User: Here is an antibody Fv against acyl carrier protein.
Target sequence: MSIEERVKKIIVEQLGVKEEDVKPEASFVEDLGADSLDTVELVMALEEEFDIEIPDEEAEKITTVQSAIDYVQNNQ
Starting design: VH: QVQLQQSGAELVKPGASVKISCKASGYTSKFDVINWVKQRPGKGLEWIGQILPDVGVTNYNGKFKGKATLTADKSSSTAYMQFSSLTSEDSAVYFCARPGPGERKFFAYWGQGTTLTVSS VL: DIQMTQTTSSLSASLGDRVSISCRASQDVKEFLNWYQQKPDGTVKLLIHYATNLHSGVPSRFSGSGFGTDYSLTITNLEQEDIATYFCQQKFGEIWTFGAGTKLEIK

Folding the sequences together gives this model.
């Protein structure tokens, strides 16, 4: 699976949303209804799946589907 | 079958503290997010907060910050809610509840409720 | 906070009837709206999630509808076991909020 497909799968699972709603521009909070625990768990799931470490400052910038994809692609 | 088993009814005096437990059992050993809900007699339901036991992260309804403290023991699959400085306004039935596996936006499983009575 | 309003506090109907229970959100909750049943003994069960999705094991005579700020739970062919209080709940905002509930009685 591509990085994009793997990231989208994690977002669907962690936020409990439909795959069709996970669009590149979608905001986790404003569009997908994520709360503060969801965002913590999402970051942790990305770290585990891709074997990366996401500093808190960078995690705060991961607010949309595309930003999550971009971060993972740029930090492999 | 997934079950959330809560501790028994409590009768306490104003100013006291109480700790209510919620033990998860059933289909898996994964101890996922636990939510707590308050129901006063003849009133609706109020969400108190939630805990993610694996990392101890909590999120509280602001109305309950400083009143309720959520903790969990992963080894026993038990979540706890502790109240301090109890008043008659805290008399209610308290539920623990959680989503099912891979679910985040609804409570598929509910405990049986714990009745707390604060009486002078 | 997103407020959930159930304007009907109690409802009386006959066996076999069709009833609808309304729920209004103070803002668009993007269909992150659930329905719960609380039996007289206090037990709570999930009926509907995501506005329209019937939860596993729930009879098909229960259905949900709505979008935006206006949602409904419909029960057809009422049975004695449907005596309960019904709560809507949203999970779009940071905190979970519930309606005040609608008590269903069968005469």
């Amino acid at each position: 699976m591509s990085i994009e497909e793997r990231v989208k799968k994690i977002i669907v699972e962690q936020l409990g949303v439909k795959e069709e709603d996970v669009k590149p521009e979608a905001s986790f909070v404003e569009d997908l209804g994520a709360d503060s625990l969801d965002t913590v768990e999402l970051v942790m799931a990305l770290e585990e799946e891709f074997d990366i470490e996401i500093p808190d400052e960078e995690a705060e910038k991961i607010t949309t589907v595309q930003s999550a994809i971009d971060y993972v692609q740029n930090n492999q | 079958q997934v079950q959330l088993q809560q501790s028994g009814a409590e009768l306490v005096k104003p100013g006291a503290s109480v700790k209510i437990s919620c033990k998860a059992s059933g289909y898996t050993s994964k101890f996922d997010v636990i939510n707590w809900v308050k129901q006063r007699p003849g009133k609706g339901l109020e969400w108190i907060g939630q805990i993610l036991p694996d990392v101890g992260v909590t999120n509280y309804n602001g109305k309950f910050k400083g009143k309720a403290t959520l903790t969990a023991d992963k080894s026993s699959s038990t979540a706890y809610m502790q109240f301090s400085s109890l008043t008659s306004e805290d008399s209610a039935v308290y539920f623990c509840a959680r989503p099912g596996p891979g679910e985040r936006k609804f409570f598929a499983y509910w405990g049986q409720g714990t009745t707390l009575t604060v009486s002078s | 906070d997103i407020q959930m309003t159930q304007t009907t506090s109690s409802l009386s109907a006959s066996l076999g009837d069709r009833v609808s229970i309304s729920c209004r959100a103070s803002q668009d909750v993007k269909e992150f709206l659930n329905w719960y049943q609380q039996k007289p003994d206090g037990t709570v069960k999930l009926l509907i999630h995501y506005a329209t999705n019937l939860h596993s094991g729930v009879p098909s005579r229960f259905s949900g509808s709505g979008f935006g700020t206006d949602y409904s739970l419909t029960i057809t062919n009422l049975e004695q076991e449907d005596i309960a209080t019904y709560f809507c709940q949203q999970k779009f905002g940071e905190i979970w909020t519930f309606g005040a509930g609608t008590k269903l009685e069968i005469k």
How does it sit?

Model: The structures and binding outcomes here all come from computation, not from experiments. Numbering runs sequentially along each chain. HC and LC mark the binder's heavy and light chains, and residues without a prefix are the target's.

HC Q50, HC L52, HC V57 and HC N59 gather around the target's L37, with HC V55 against M44. HC R104 pairs with E41 and hydrogen-bonds to the Q14 backbone, while HC K105 reaches the backbone of L32 and G33. LC F32 lies against V17 and L32, and LC F92 against E30 and G33. LC K30 and LC K91 form salt bridges with D31 and D35 respectively, and LC E94 hydrogen-bonds to S36.

User: For the first step, what's the binding outcome of HC D32H with HC R104Y?

Model: A predicted reduction. HC D32H removes a negative charge close to E41, but tyrosine cannot reproduce the salt bridge between HC R104 and that glutamate. Losing it may outweigh any relief from repulsion, though the variant has no reliable pose to confirm this. The starting design stays.

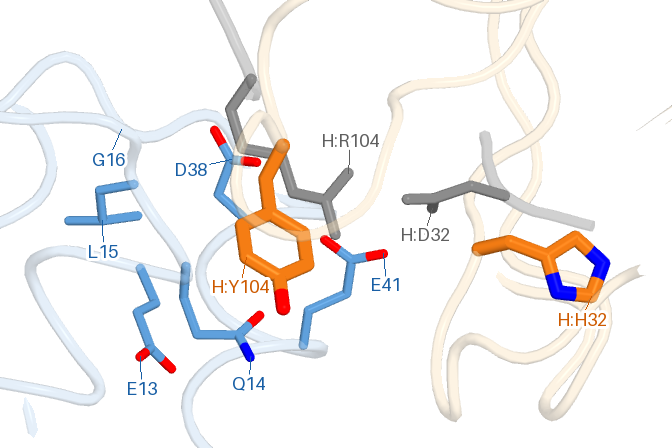
HC R104Y and HC D32H near Q14, L15 and E41, with old side chains gray, new ones orange and target residues blue. The close-ups each come from a single predicted structure, whose polar contacts are dashed; the text counts only contacts that most of the models share.

User: Compare the HC L52H, HC V57A variant with the starting design: which binds more tightly?

Model: Neither; they look equivalent in the predictions. Histidine keeps the leucine's contacts with L37 and E41 and adds a hydrogen bond to E41. Alanine still touches L37, while HC N59 no longer does. Small gains and losses may cancel, and the pair is not kept.

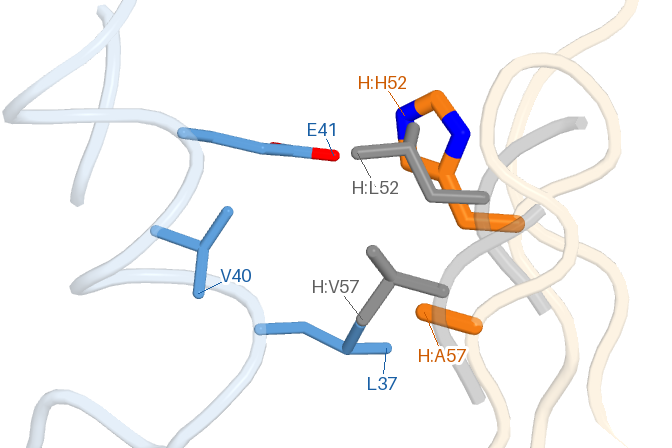
HC L52H and HC V57A with the target's L37, V40 and E41.

User: Would HC V33P with HC G102S tighten or loosen the grip?

Model: Neither, the predictions suggest. Both positions only graze the target before and after, the first at L37 and the second at E13. Elsewhere, new contacts include HC K30 with E48 and HC F31 with M44, but the bridge from LC K30 to D31 disappears. The starting design stays.

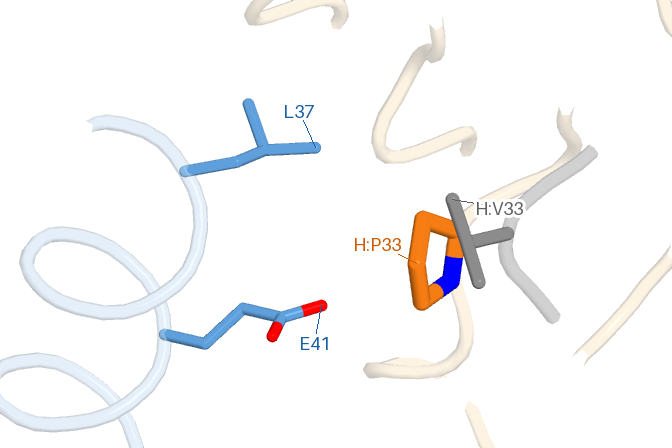
HC V33P with the target's L37 and E41.

User: HC N59L with LC F92I: good idea or bad idea for binding?

Model: Bad idea by the prediction; binding drops and the pose becomes uncertain. Leucine seems a reasonable neighbor for L37, but branched isoleucine lacks the flat ring that LC F92 lays against E30 and G33. Either substitution could be responsible, and both are dropped.

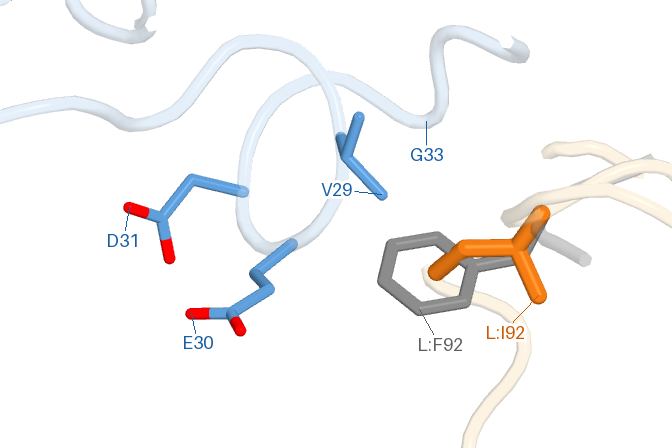
LC F92I with the target's E30, D31 and G33.

User: Identify the impact of HC L52D, HC R104L and HC K105F on binding strength.

Model: Predicted binding strength decreases sharply, with no trustworthy pose. Aspartate brings negative charge to a position beside L37 and E41. The other substitutions remove the positive groups that engage E41 and the backbone of Q14, L32 and G33. All plausibly suit this acidic surface poorly, and none is kept.

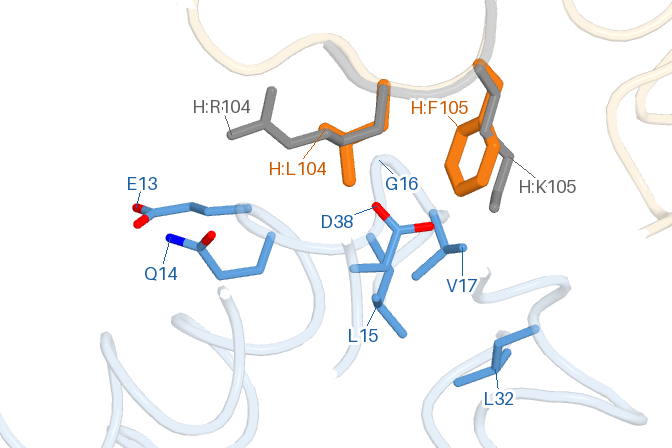
HC K105F and HC R104L near Q14, L15 and L32, with the variant laid onto the earlier design's pose.

User: What's the binding outcome of LC K30N with LC F92H?

Model: A reduction is predicted, and the binder cannot be placed with confidence. Asparagine gives up the charge that pairs with D31, and histidine offers E30 and G33 a smaller, more polar ring. This echoes the earlier setback involving LC F92, though neither step isolates it. The starting design stays.

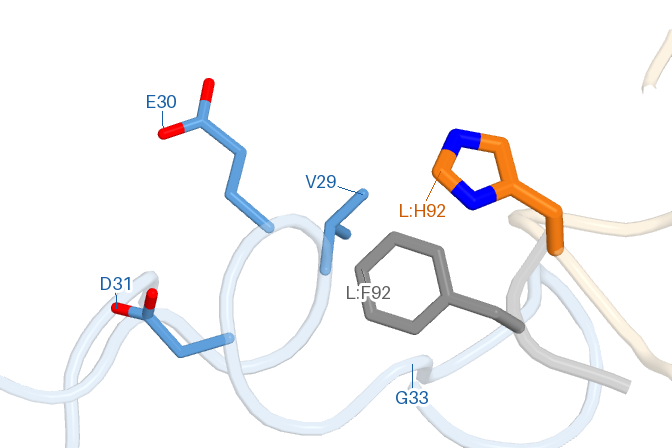
LC F92H near E30, D31 and G33, with the variant laid onto the earlier design's pose.

User: Which binds more tightly, the HC F31Y, LC I95T variant or the starting design?

Model: The variant, as modelled. HC F31 has no stable contact, whereas tyrosine rests along E41, M44 and A45 and hydrogen-bonds to E48. Its hydroxyl may anchor the ring on this helix, while LC position 95 stays clear of the target. HC V33 also meets L37 and LC G93 forms a backbone hydrogen bond with G33, although HC N59 and LC K30 lose their contacts. Both substitutions carry forward in the best design so far.

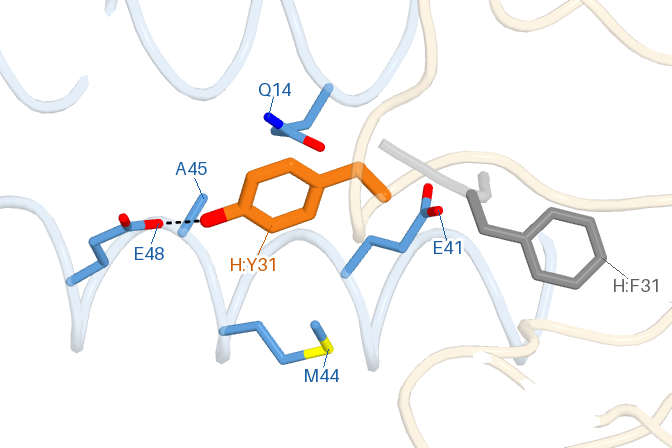
HC F31Y near E41, M44, A45 and E48, with the old binder laid onto the new pose.

User: Would HC V55S, HC R104G and LC F92G tighten or loosen the grip?

Model: Loosen it greatly, according to the prediction, and no dependable pose remains. HC V55 only brushes V40 and M44, so the glycines are the likelier cause. They remove the arginine spanning Q14, L15, G16 and E41 and the ring against D31 and G33, while making both loops more flexible. The set is discarded.

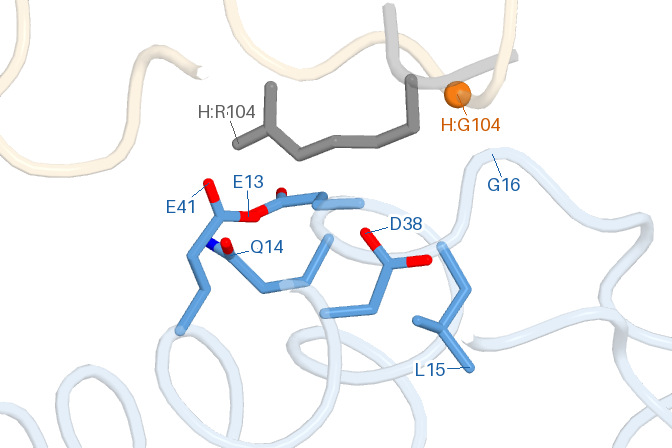
HC R104G with the target's Q14, L15, G16 and E41.

User: LC F32V with LC G93D: good idea or bad idea?

Model: Bad idea; predicted binding drops steeply. Valine no longer reaches V17, and LC position 93 loses its backbone hydrogen bond to G33, perhaps because that close approach leaves little room for a side chain. LC Y50 also parts from K18, LC F92 from G33, and HC R104 from G16. Neither substitution is kept.

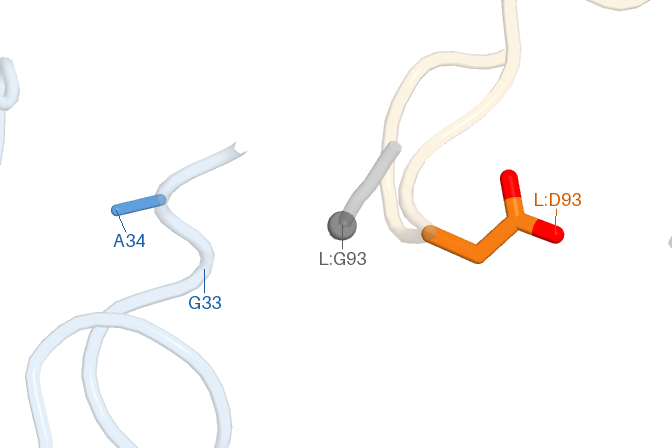
LC G93D with the target's G33 and A34.

User: Identify the impact of HC K30R, HC V55L and HC K105R.

Model: Computed binding strength increases. HC R105 keeps the lysine's backbone hydrogen bonds to L32 and G33 and adds one to L15, as suits its broad guanidinium group. HC L55 settles against M44, which valine only skims. HC position 30 trades a salt bridge with E48 for contact with M44, and LC F92 gains contact with L32. The credit cannot be divided, and together they give the best design so far.

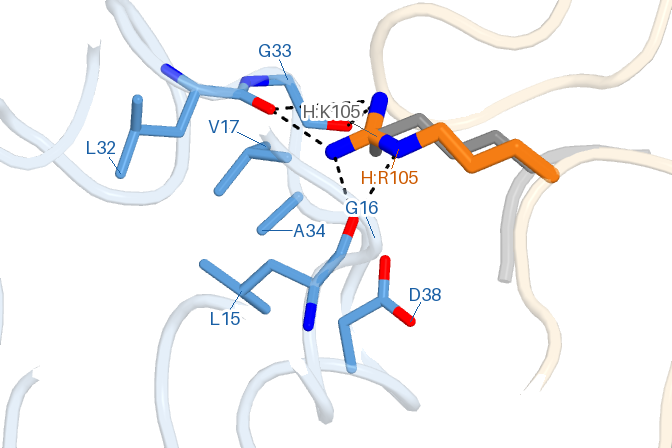
HC K105R with the target's L15, L32 and G33.

User: What's the binding outcome of HC T58L with LC F32H?

Model: A large predicted reduction. Histidine still touches V17, though a polar ring may suit it less well, and HC position 58 loses its faint contact with L37. HC R30 leaves M44 and HC Y31 leaves A45, while HC R104 gains a bridge to D38. These modest shifts do not fully explain the drop. The pair is set aside.

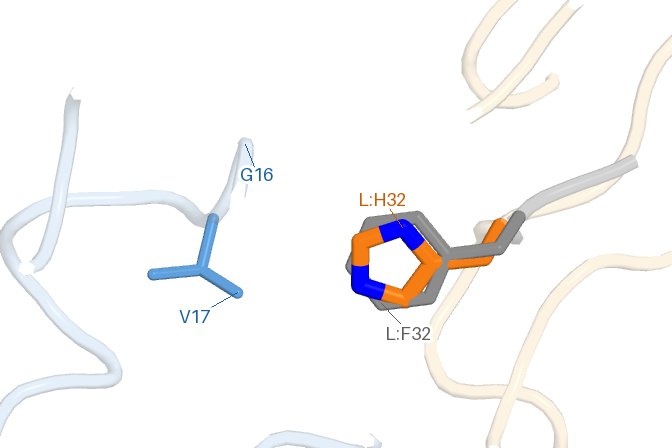
LC F32H with the target's G16 and V17.

User: Compare the HC Y31F, HC F106Y variant with the best design so far: which binds more tightly?

Model: The best design so far does, by prediction, and it stays. Without the hydroxyl, HC position 31 loses both the bond to E48 and its hold on E41, M44 and A45. HC R30, HC V33 and HC R104 also lose contacts. This supports the anchoring idea, although HC F106Y could contribute indirectly despite having no stable target contact before or after.

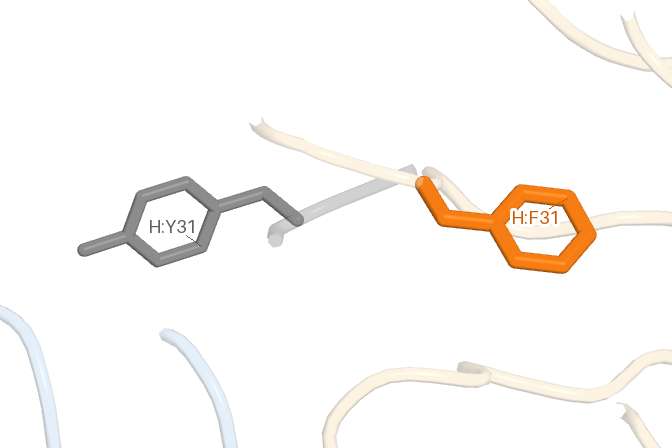
HC Y31F with the old binder laid onto the new pose and no target residue near enough to draw.

User: Would HC R104Q with LC F32V tighten or loosen the grip?

Model: It is expected to loosen it considerably. Glutamine still touches Q14, but the salt bridge to E41 becomes a neutral hydrogen bond, and the bonds to Q14 and contacts with L15 and G16 vanish. Valine again misses V17. New contacts, including a bridge from LC E31 to K18, apparently cannot compensate, and the pair is dropped.

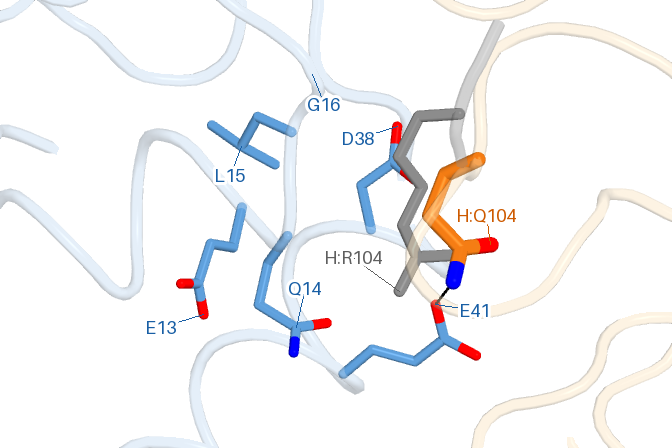
HC R104Q with the target's Q14, L15, G16 and E41.

User: HC D54E with HC L55R: good idea or bad idea?

Model: Good idea; predicted affinity rises. The longer glutamate lies against M44, which aspartate hardly reaches. Arginine preserves the leucine's contact with M44 and adds a salt bridge to E47. Long side chains seem suited to covering this methionine while carrying their charges beyond it. With both, this becomes the best design so far.

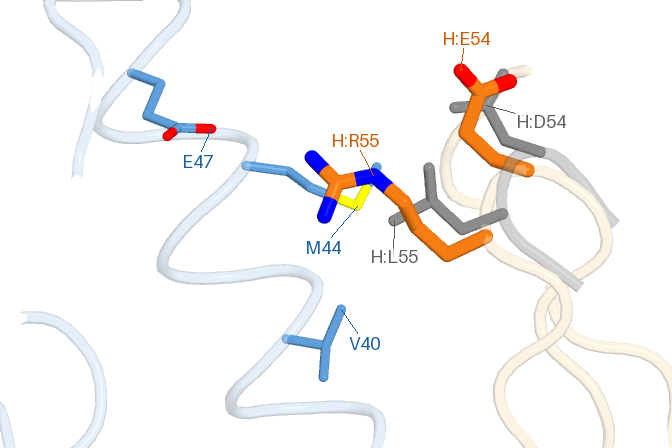
HC L55R and HC D54E with the target's V40, M44 and E47.

User: Identify the impact of HC L52E, HC R105S and LC Y50F.

Model: Binding strength decreases heavily in the prediction, and the pose is unreliable. Glutamate probably clashes in charge with E41, and serine is too short to replace the arginine's bonds to the L15, L32 and G33 backbone. Removing the hydroxyl of LC Y50, beside K18, looks milder but cannot be judged separately. None is kept.

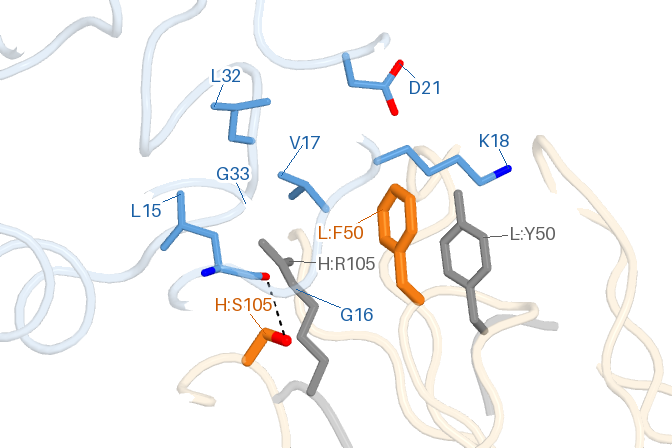
HC R105S and LC Y50F with the target's L15, K18, L32 and G33.

User: What's the binding outcome of HC R30N, HC Y31N and HC R105Y?

Model: A severe predicted reduction, with no credible pose. In the best design so far, HC R30 touches M44 and also bridges to E48, beside the ring of HC Y31. Asparagines supply neither that charge nor that ring, and tyrosine is unlikely to match the backbone bonds of HC R105. These substitutions are discarded.

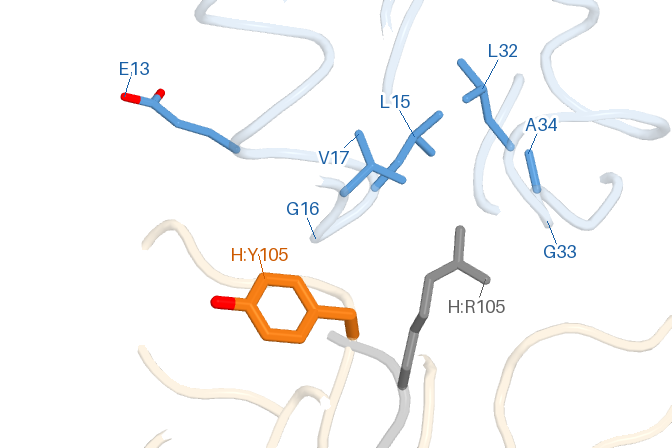
HC R105Y with the target's L15, L32 and G33.

User: Which design is best overall?

Model: The one combining HC K30R, HC F31Y, HC D54E, HC V55R, HC K105R and LC I95T. It has a confidently modelled interface and is predicted to bind far better than the start.
Final design: VH: QVQLQQSGAELVKPGASVKISCKASGYTSRYDVINWVKQRPGKGLEWIGQILPERGVTNYNGKFKGKATLTADKSSSTAYMQFSSLTSEDSAVYFCARPGPGERRFFAYWGQGTTLTVSS VL: DIQMTQTTSSLSASLGDRVSISCRASQDVKEFLNWYQQKPDGTVKLLIHYATNLHSGVPSRFSGSGFGTDYSLTITNLEQEDIATYFCQQKFGETWTFGAGTKLEIK

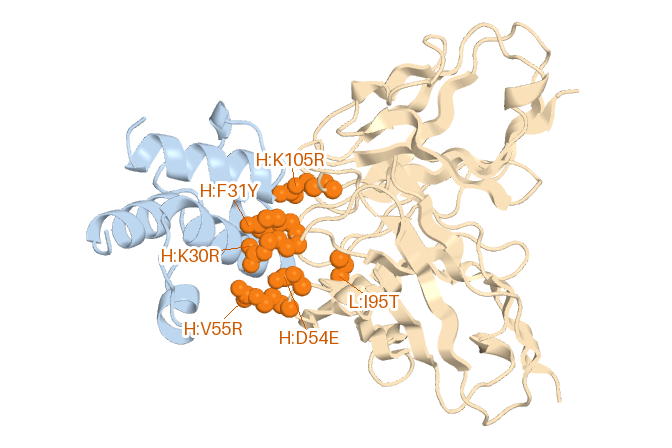
The whole final complex, with the target pale blue, the binder pale orange and side chains that differ from the start as orange spheres.

User: What does this target want from a binder?

Model: The predictions favor positive charge and hydrogen-bond donors around a hydrophobic patch, though substitutions come in groups, so individual roles are inferred. They favor arginine at HC 104, for E41 and Q14, and at HC 105, for the backbone of L15, L32 and G33. Along the helix bearing M44, they favor tyrosine at HC 31 and long side chains at HC 30, 54 and 55, with arginines reaching E47 and E48. Mostly nonpolar residues at HC 33, 52 and 57 cover L37, with some latitude.

On the light chain, they favor phenylalanine at LC 32 for V17 and at LC 92 for L32 and G33, and glycine at LC 93. LC K91 and LC E94 keep their contacts with D35 and S36 respectively. The changes to avoid are those found in variants predicted to bind less well: neutral residues at HC 104 or 105, acids at HC 52, loss of the HC Y31 hydroxyl, and smaller or more polar replacements for those light-chain rings.